Biochemist: The target is the MPN domain of the UPF0758 protein Rpic_2712 from Ralstonia pickettii: TFESAQSVKDFLRLTLGHRPHEVFACFFLDVRHRLIAWEELFRGTLTEARVYPREIAKRALHHNAAAVILAHNHPTGNTEPSESDVILTRELCRALAMLDVIVLDHMIVGRNHVYGFLEHGKM

The starting nanobody, numbered sequentially along its chain, is: DVQLQASGGGSVQAGGSLRLSCVASQNLNKFVDIGWYRQVPGSQRERVALIRQGVPLYAGSVEGRFTISRDNAKNSIYLQMNNLKPEDSAVYYCRAVNWGSYWGQGTQVTVSS

Here is the predicted structure of the unmutated complex.
Amino acid sequence: TFESAQSVKDFLRLTLGHRPHEVFACFFLDVRHRLIAWEELFRGTLTEARVYPREIAKRALHHNAAAVILAHNHPTGNTEPSESDVILTRELCRALAMLDVIVLDHMIVGRNHVYGFLEHGKM
Amino acid sequence: DVQLQASGGGSVQAGGSLRLSCVASQNLNKFVDIGWYRQVPGSQRERVALIRQGVPLYAGSVEGRFTISRDNAKNSIYLQMNNLKPEDSAVYYCRAVNWGSYWGQGTQVTVSS
Repeated sequence: TFESAQSVKDFLRLTLGHRPHEVFACFFLDVRHRLIAWEELFRGTLTEARVYPREIAKRALHHNAAAVILAHNHPTGNTEPSESDVILTRELCRALAMLDVIVLDHMIVGRNHVYGFLEHGKM
Repeated sequence: DVQLQASGGGSVQAGGSLRLSCVASQNLNKFVDIGWYRQVPGSQRERVALIRQGVPLYAGSVEGRFTISRDNAKNSIYLQMNNLKPEDSAVYYCRAVNWGSYWGQGTQVTVSS
């Protein structure tokens, strides 16, 4: 059970922090923010990963999720969000809001650090 | 750790207006949802209006009469309630959501015929 941003960050650092390729993953949460499922949704080459809002929406509806946490790693270890990361996050927020699903946070995972969008006001 | 302070309730004749305010103890950009719920005795709290990640959402019963807004500089959200009806009488609560869910104290709205 994840009750804080830090516990999610700790899990992500251990799970995605050393991956050699970019992985995009989601936590699917119920109305009380309890974990329903964790899925790695996309694996790409270092520069060619694609994230489709339709696919994330399908998985959220499959799990009957009330909220999601987005996560991906940067294999270089740099956790600073790119402009593309910010744009994608905003697109997902809009798309999922129409389905009554909240994007609770987006986490970028590096080797020793995890960046959270919400605490940095990027959402 | 998050505190929400609601105010602006009162008594008004049907057709009148009231404006509710809610001040958060944190910057509003730290919340993914923020808005208003209401409760009449014997019922569950029902959603009235909220701003979900920048998008205002309204219950059908209040759409066109109520307007939610925010002022980030004052860490505040507002609910402008126009053309009030007796069925709008309730205790109104502000709510904010991030990793947790936080409720303000209620403010009573009473609309008389």

Structural biologist: All structures and binding outcomes here are computed estimates, and none has been measured.

Biochemist: Does N29H + W99G sacrifice binding strength?

Structural biologist: Yes, predicted strength falls, and the design has no reliable pose. The parent's W99, in CDR3, packs against target S4, A5, V8, I69, L104, D105 and M107, and hydrogen-bonds to D105 and, through its backbone, H33. Its N29, in CDR1, only grazes target L118. Losing the ring is the likelier cause, but the mutations aren't separated.

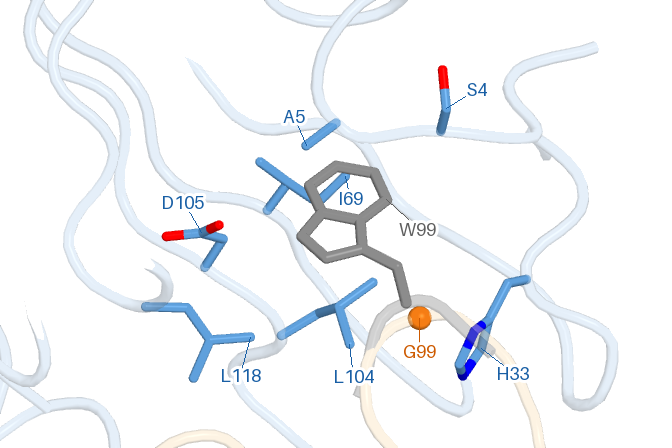
W99G overlaid on the parent's pose near target A5, I69 and D105, with the old side chain gray, the new orange and target residues blue. In every panel, a dashed line is a polar contact in that particular model; a bond that most other predictions lack is treated as absent in the text.

Biochemist: What verdict would you give R52H?

Structural biologist: Unfavourable; predicted binding goes down. The parent's R52, in CDR2, lies against target A97 and I102 and forms a salt bridge with target D100. The mutant can't be placed with confidence, but histidine, shorter and mostly uncharged, probably can't keep that bridge.

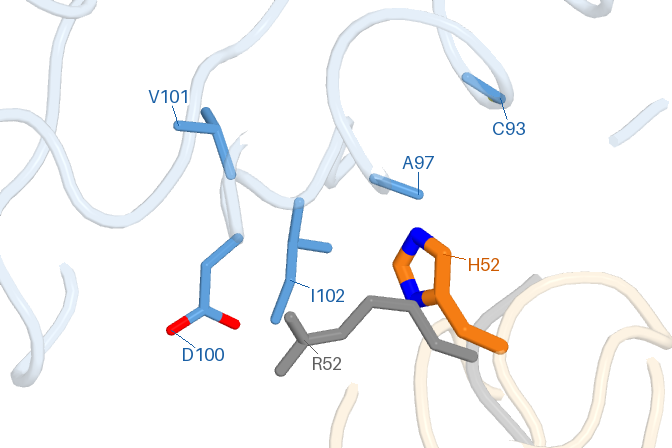
R52H overlaid on the parent's pose near target A97, D100 and I102.

Biochemist: Characterise the effect of F31L + Q53L.

Structural biologist: Unfavourable: modelled binding suffers, and the pose becomes uncertain. The parent's F31, in CDR1, just brushes target L118, while Q53, in CDR2, touches target C93 and V103 and hydrogen-bonds to the V103 backbone. Leucine's side chain can't make that bond, though either mutation could be responsible.

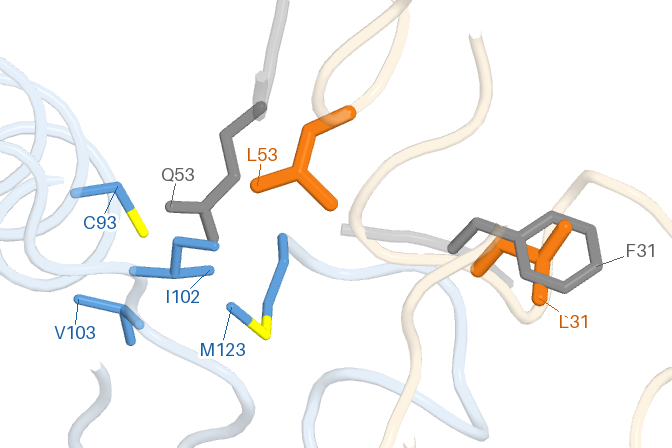
Q53L, from F31L + Q53L, near target C93, I102 and V103.

Biochemist: What does W99M do to binding?

Structural biologist: It weakens predicted binding, leaving no dependable pose. Methionine is hydrophobic, but it has neither tryptophan's flat ring nor a side-chain donor for target D105. I infer that hydrophobicity alone isn't enough here.

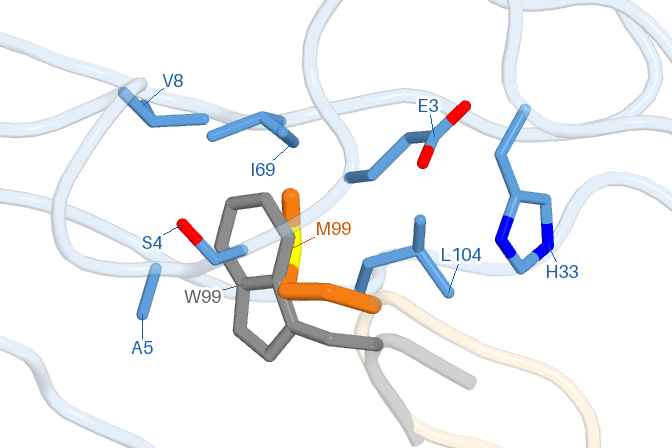
W99M near target A5, V8 and I69.

Biochemist: Does V32P sacrifice binding strength?

Structural biologist: No, predicted strength is about the same, so the parent stays. Its V32, in CDR1, rests on target I102, L104 and L118. Proline keeps only L118, and the binder's W99 also loses target L104. Perhaps a stiffer loop offsets the lost packing.

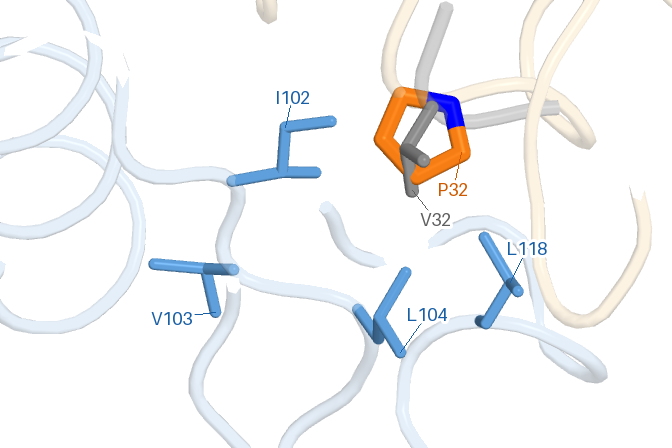
V32P near target I102, L104 and L118.

Biochemist: What is your verdict on N98L?

Structural biologist: Very unfavourable; computed binding drops sharply, with no trustworthy pose. The parent's N98, in CDR3, only skims target H33, L104 and L118, so its contacts don't explain this. It may help shape the loop that presents W99.

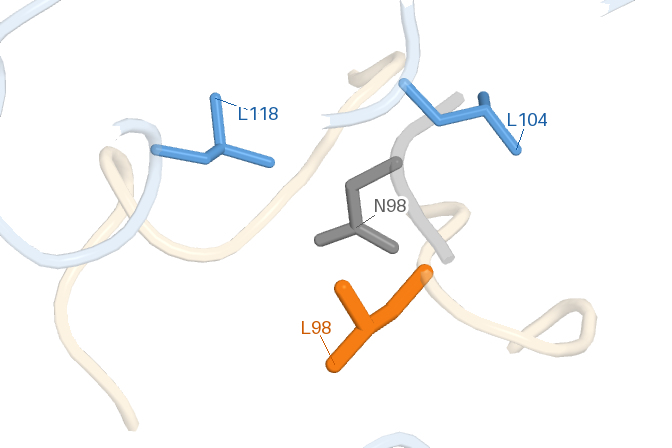
N98L near target L104 and L118.

Biochemist: Characterise the effect of V97F.

Structural biologist: Unfavourable: predicted binding suffers badly, and no pose is convincing. The parent's V97, also in CDR3, makes only glancing contact with target H33. A bulky ring might crowd the interface or distort the loop.

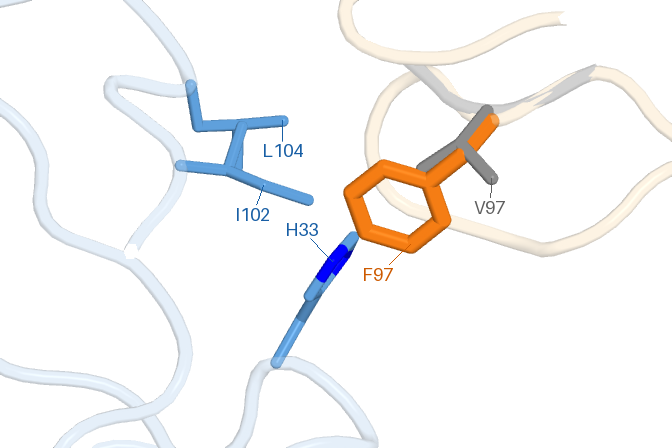
V97F overlaid on the parent's pose near target H33, I102 and L104.

Biochemist: What does V32P + W99Y do to binding?

Structural biologist: It greatly strengthens predicted binding, and this becomes the parent. P32 rests on target L104 and L118. Tyrosine keeps the hydrogen bonds to target H33 and D105 and the packing on S4, A5, I69 and D105, while trading V8, L104 and M107 for E3 and L118. Since V32P alone is neutral, tyrosine makes the difference, at least alongside proline. Its smaller, hydroxyl-tipped ring may better suit this partly polar site.

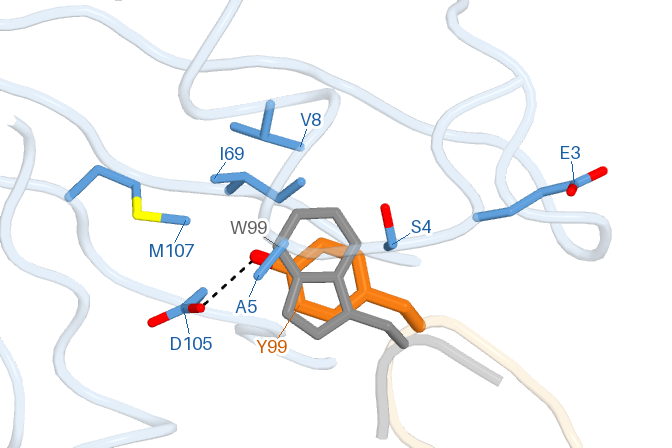
W99Y, from V32P + W99Y, near target E3, A5, I69 and D105.

Biochemist: Does R52M + Q53F sacrifice binding strength?

Structural biologist: Yes, a great deal in the prediction, and the pose is unresolved. These hydrophobic side chains can supply neither the salt bridge to target D100 nor the hydrogen bond to the target's V103 backbone. Either loss could matter.

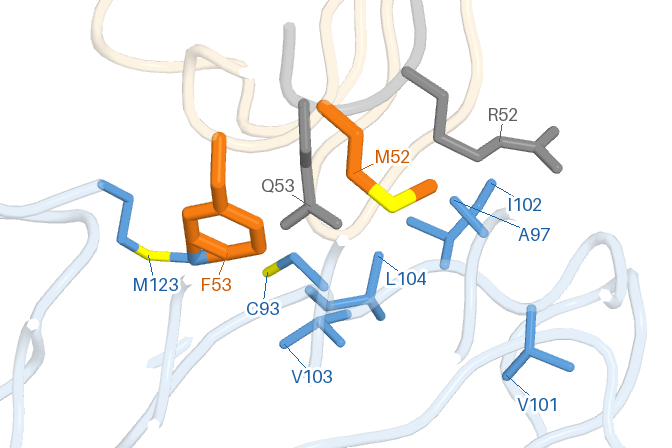
R52M + Q53F near target C93, A97, I102 and V103.

Biochemist: What verdict would you give P32M?

Structural biologist: Unfavourable; predicted binding goes far down, without a reliable pose. Proline sits compactly against target L104 and L118. Valine also serves there, so I suspect methionine is too long.

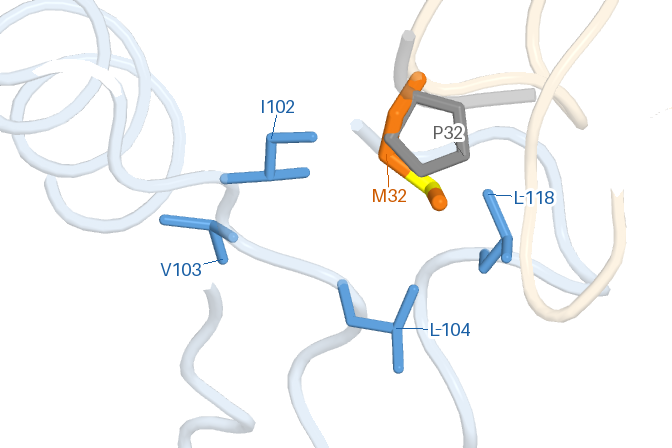
P32M near target I102, L104 and L118.

Biochemist: Characterise the effect of D33E.

Structural biologist: Favourable: modelled binding improves, and the mutation is carried forward. This CDR1 residue packs against target I102 both before and after. The new contact is elsewhere, a hydrogen bond from the binder's R52 to the backbone of target A97. The longer acidic side chain may help position that arginine.

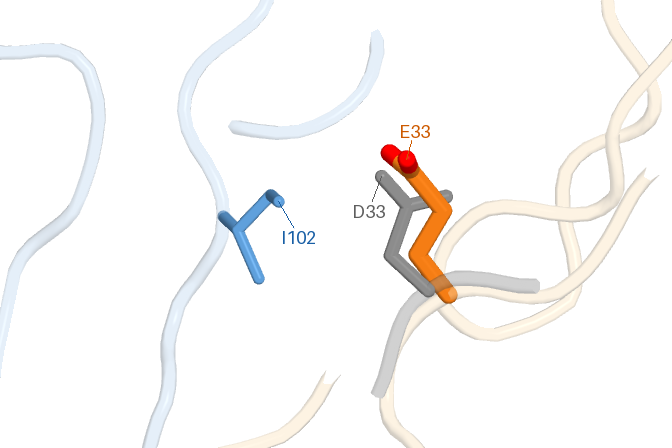
D33E beside target I102.

Biochemist: What does G100F do to binding?

Structural biologist: It weakens predicted binding severely. The parent's G100, in CDR3, has no lasting target contact, and phenylalanine adds one with target E3. That gain doesn't explain the loss. The loop may need glycine's backbone freedom next to Y99.

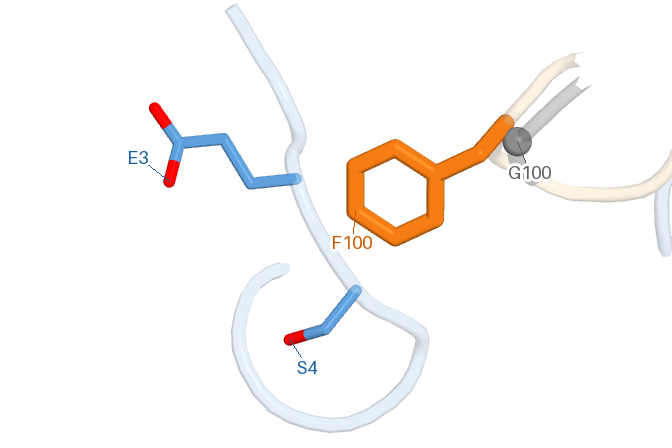
G100F near target E3 and S4.

Biochemist: Does Q53M sacrifice binding strength?

Structural biologist: Yes, computed strength declines. Methionine still touches target C93 and reaches M123, but it loses both the packing on V103 and the hydrogen bond to its backbone. That suggests a polar group is worth more here than a new hydrophobic contact.

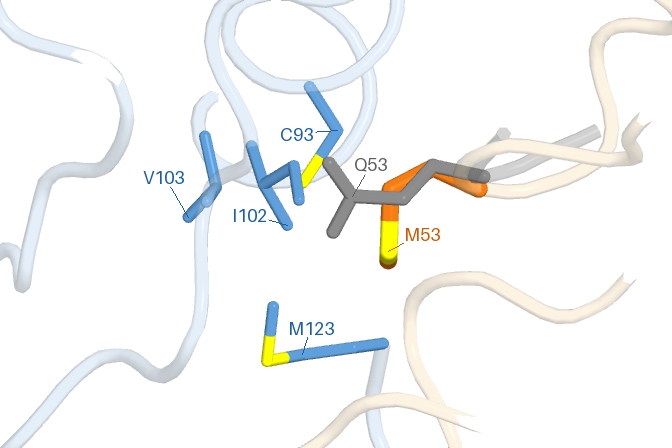
Q53M near target C93, V103 and M123.

Biochemist: And your verdict on N29T + N98K?

Structural biologist: Strongly unfavourable; predicted binding goes down. T29 gives up a faint contact with target L118, whereas K98 now packs against it, placing a charged residue by a hydrophobic surface. Together with N98L, this hints that the binder needs N98, but N29T may share the blame.

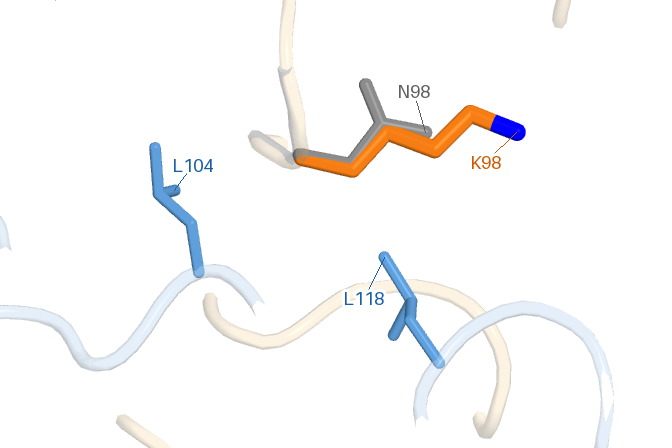
N98K, from N29T + N98K, near target L104 and L118.

Biochemist: Characterise the effect of Q53N.

Structural biologist: Favourable: predicted binding improves, and N53 joins the parent. Asparagine keeps the packing on target C93 and V103 and the hydrogen bond to the V103 backbone. The contacts alone don't account for the gain, though a shorter amide might make the same bond with less freedom to lose.

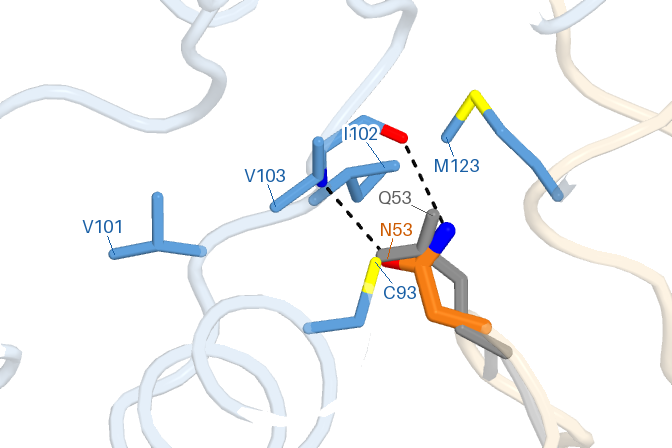
Q53N near target C93, I102 and V103.

Biochemist: What does N53Q + Y99W do to binding?

Structural biologist: It greatly weakens modelled binding. Q53 makes the same contacts as asparagine. W99 regains target V8 and M107 but loses E3, L118 and the hydrogen bond to D105. Both mutations undo earlier gains, so both probably contribute.

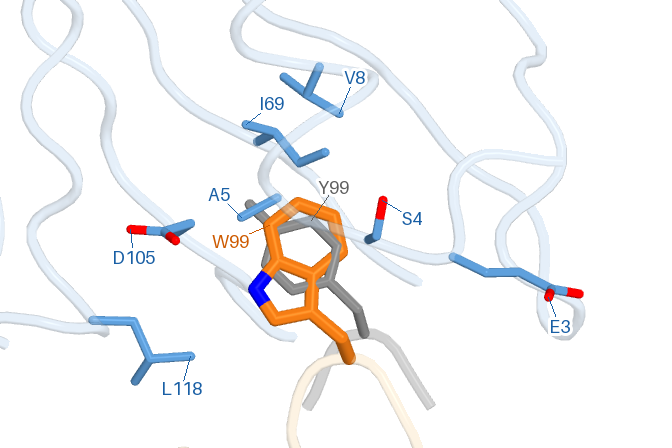
Y99W, from N53Q + Y99W, near target E3, V8, D105 and L118.

Biochemist: Does P32Y + V55T sacrifice binding strength?

Structural biologist: Yes, the predicted loss is large. Y32 leaves target L118, packs on H33, I102 and L104, and hydrogen-bonds to H33. In CDR2, V55 rests on target R94 and A97, but threonine merely grazes A97. The binder gains packing on target G121, L118 and L104 through N29, N98 and Y99. However, its K30 loses a hydrogen bond to the target's E119 backbone, its E33 leaves I102, and its framework R47 loses a salt bridge to target D100. The interface seems to shift, and either mutation could be the cause.

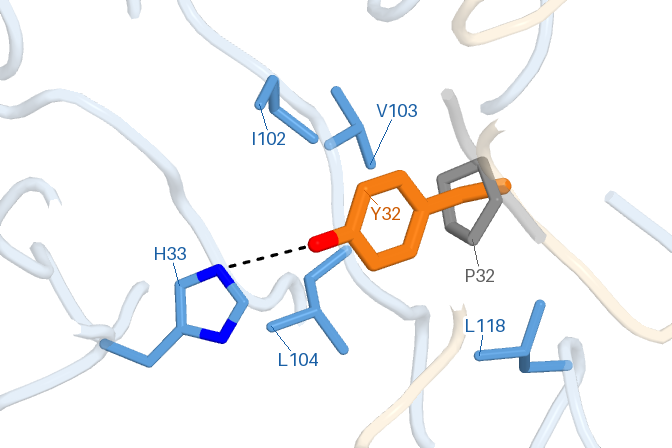
P32Y, from P32Y + V55T, near target H33, I102, L104 and L118.

Biochemist: What verdict would you give P32K?

Structural biologist: Unfavourable; computed binding falls steeply. Lysine keeps the contacts with target L104 and L118 and adds a hydrogen bond to the M123 backbone. But the binder's K30 loses its bond to target E119, and N53 stops packing on V103. A long side chain here appears to unsettle nearby contacts.

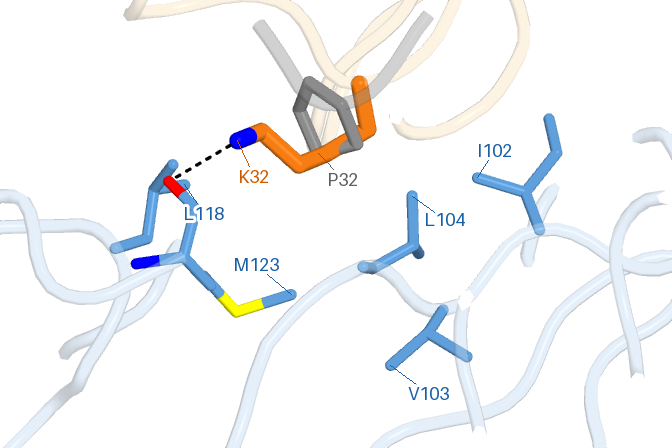
P32K near target L104, L118 and M123.

Biochemist: Characterise the effect of E33W.

Structural biologist: Unfavourable: predicted binding suffers greatly. Tryptophan keeps target I102 and adds target D100, and the binder's P32 gains I102 too. Meanwhile, R52 loses its packing on I102, and N53 its packing on V103. The large ring may push CDR2 aside, and the lost negative charge may also matter.

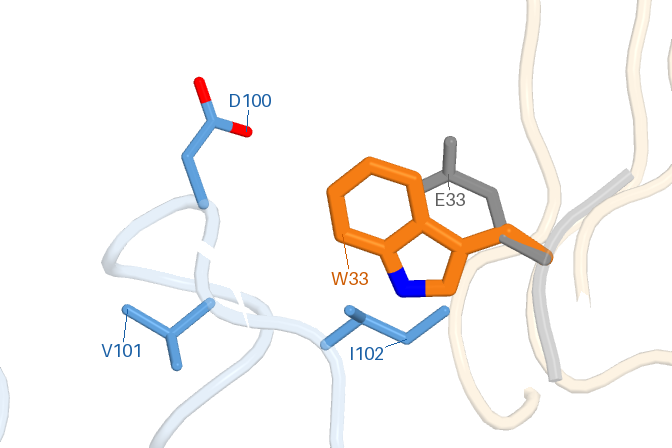
E33W near target D100, V101 and I102.

Biochemist: Which design is best overall?

Structural biologist: The one carrying V32P + D33E + Q53N + W99Y. It is predicted to bind far better than the starting nanobody, with a confidently modelled interface: DVQLQASGGGSVQAGGSLRLSCVASQNLNKFPEIGWYRQVPGSQRERVALIRNGVPLYAGSVEGRFTISRDNAKNSIYLQMNNLKPEDSAVYYCRAVNYGSYWGQGTQVTVSS

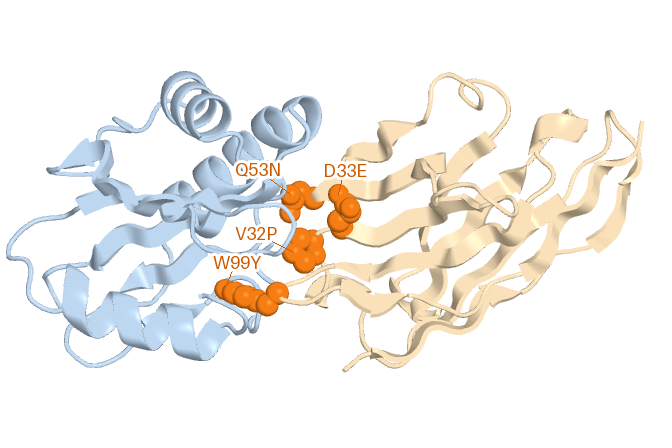
The final complex, with the target pale blue, the binder pale orange and side chains that differ from the start as orange spheres.

Biochemist: So what does this target want from a binder?

Structural biologist: The predictions favor an aromatic hydrogen-bond donor at binder position 99, best as tyrosine alongside P32, packing near target A5 and I69 and bonding to D105. Position 32 should be compact, proline or valine, against target L104 and L118. They favor glutamate at 33 beside target I102, arginine at 52 to pair with target D100, and an amide at 53, preferably asparagine, for the target's V103 backbone. The binder's K30, R47 and V55 complete the modelled interface, though none is tested alone.

The predictions argue against long or bulky residues at binder position 32, tryptophan at 33, and giving up the charge at 52 or the amide at 53. They also favor leaving the binder's V97, N98 and G100 alone, however little these touch the target. Extra contacts often accompany weaker predicted binding here, while the gains come from modest changes that preserve the hydrogen bonds and salt bridges.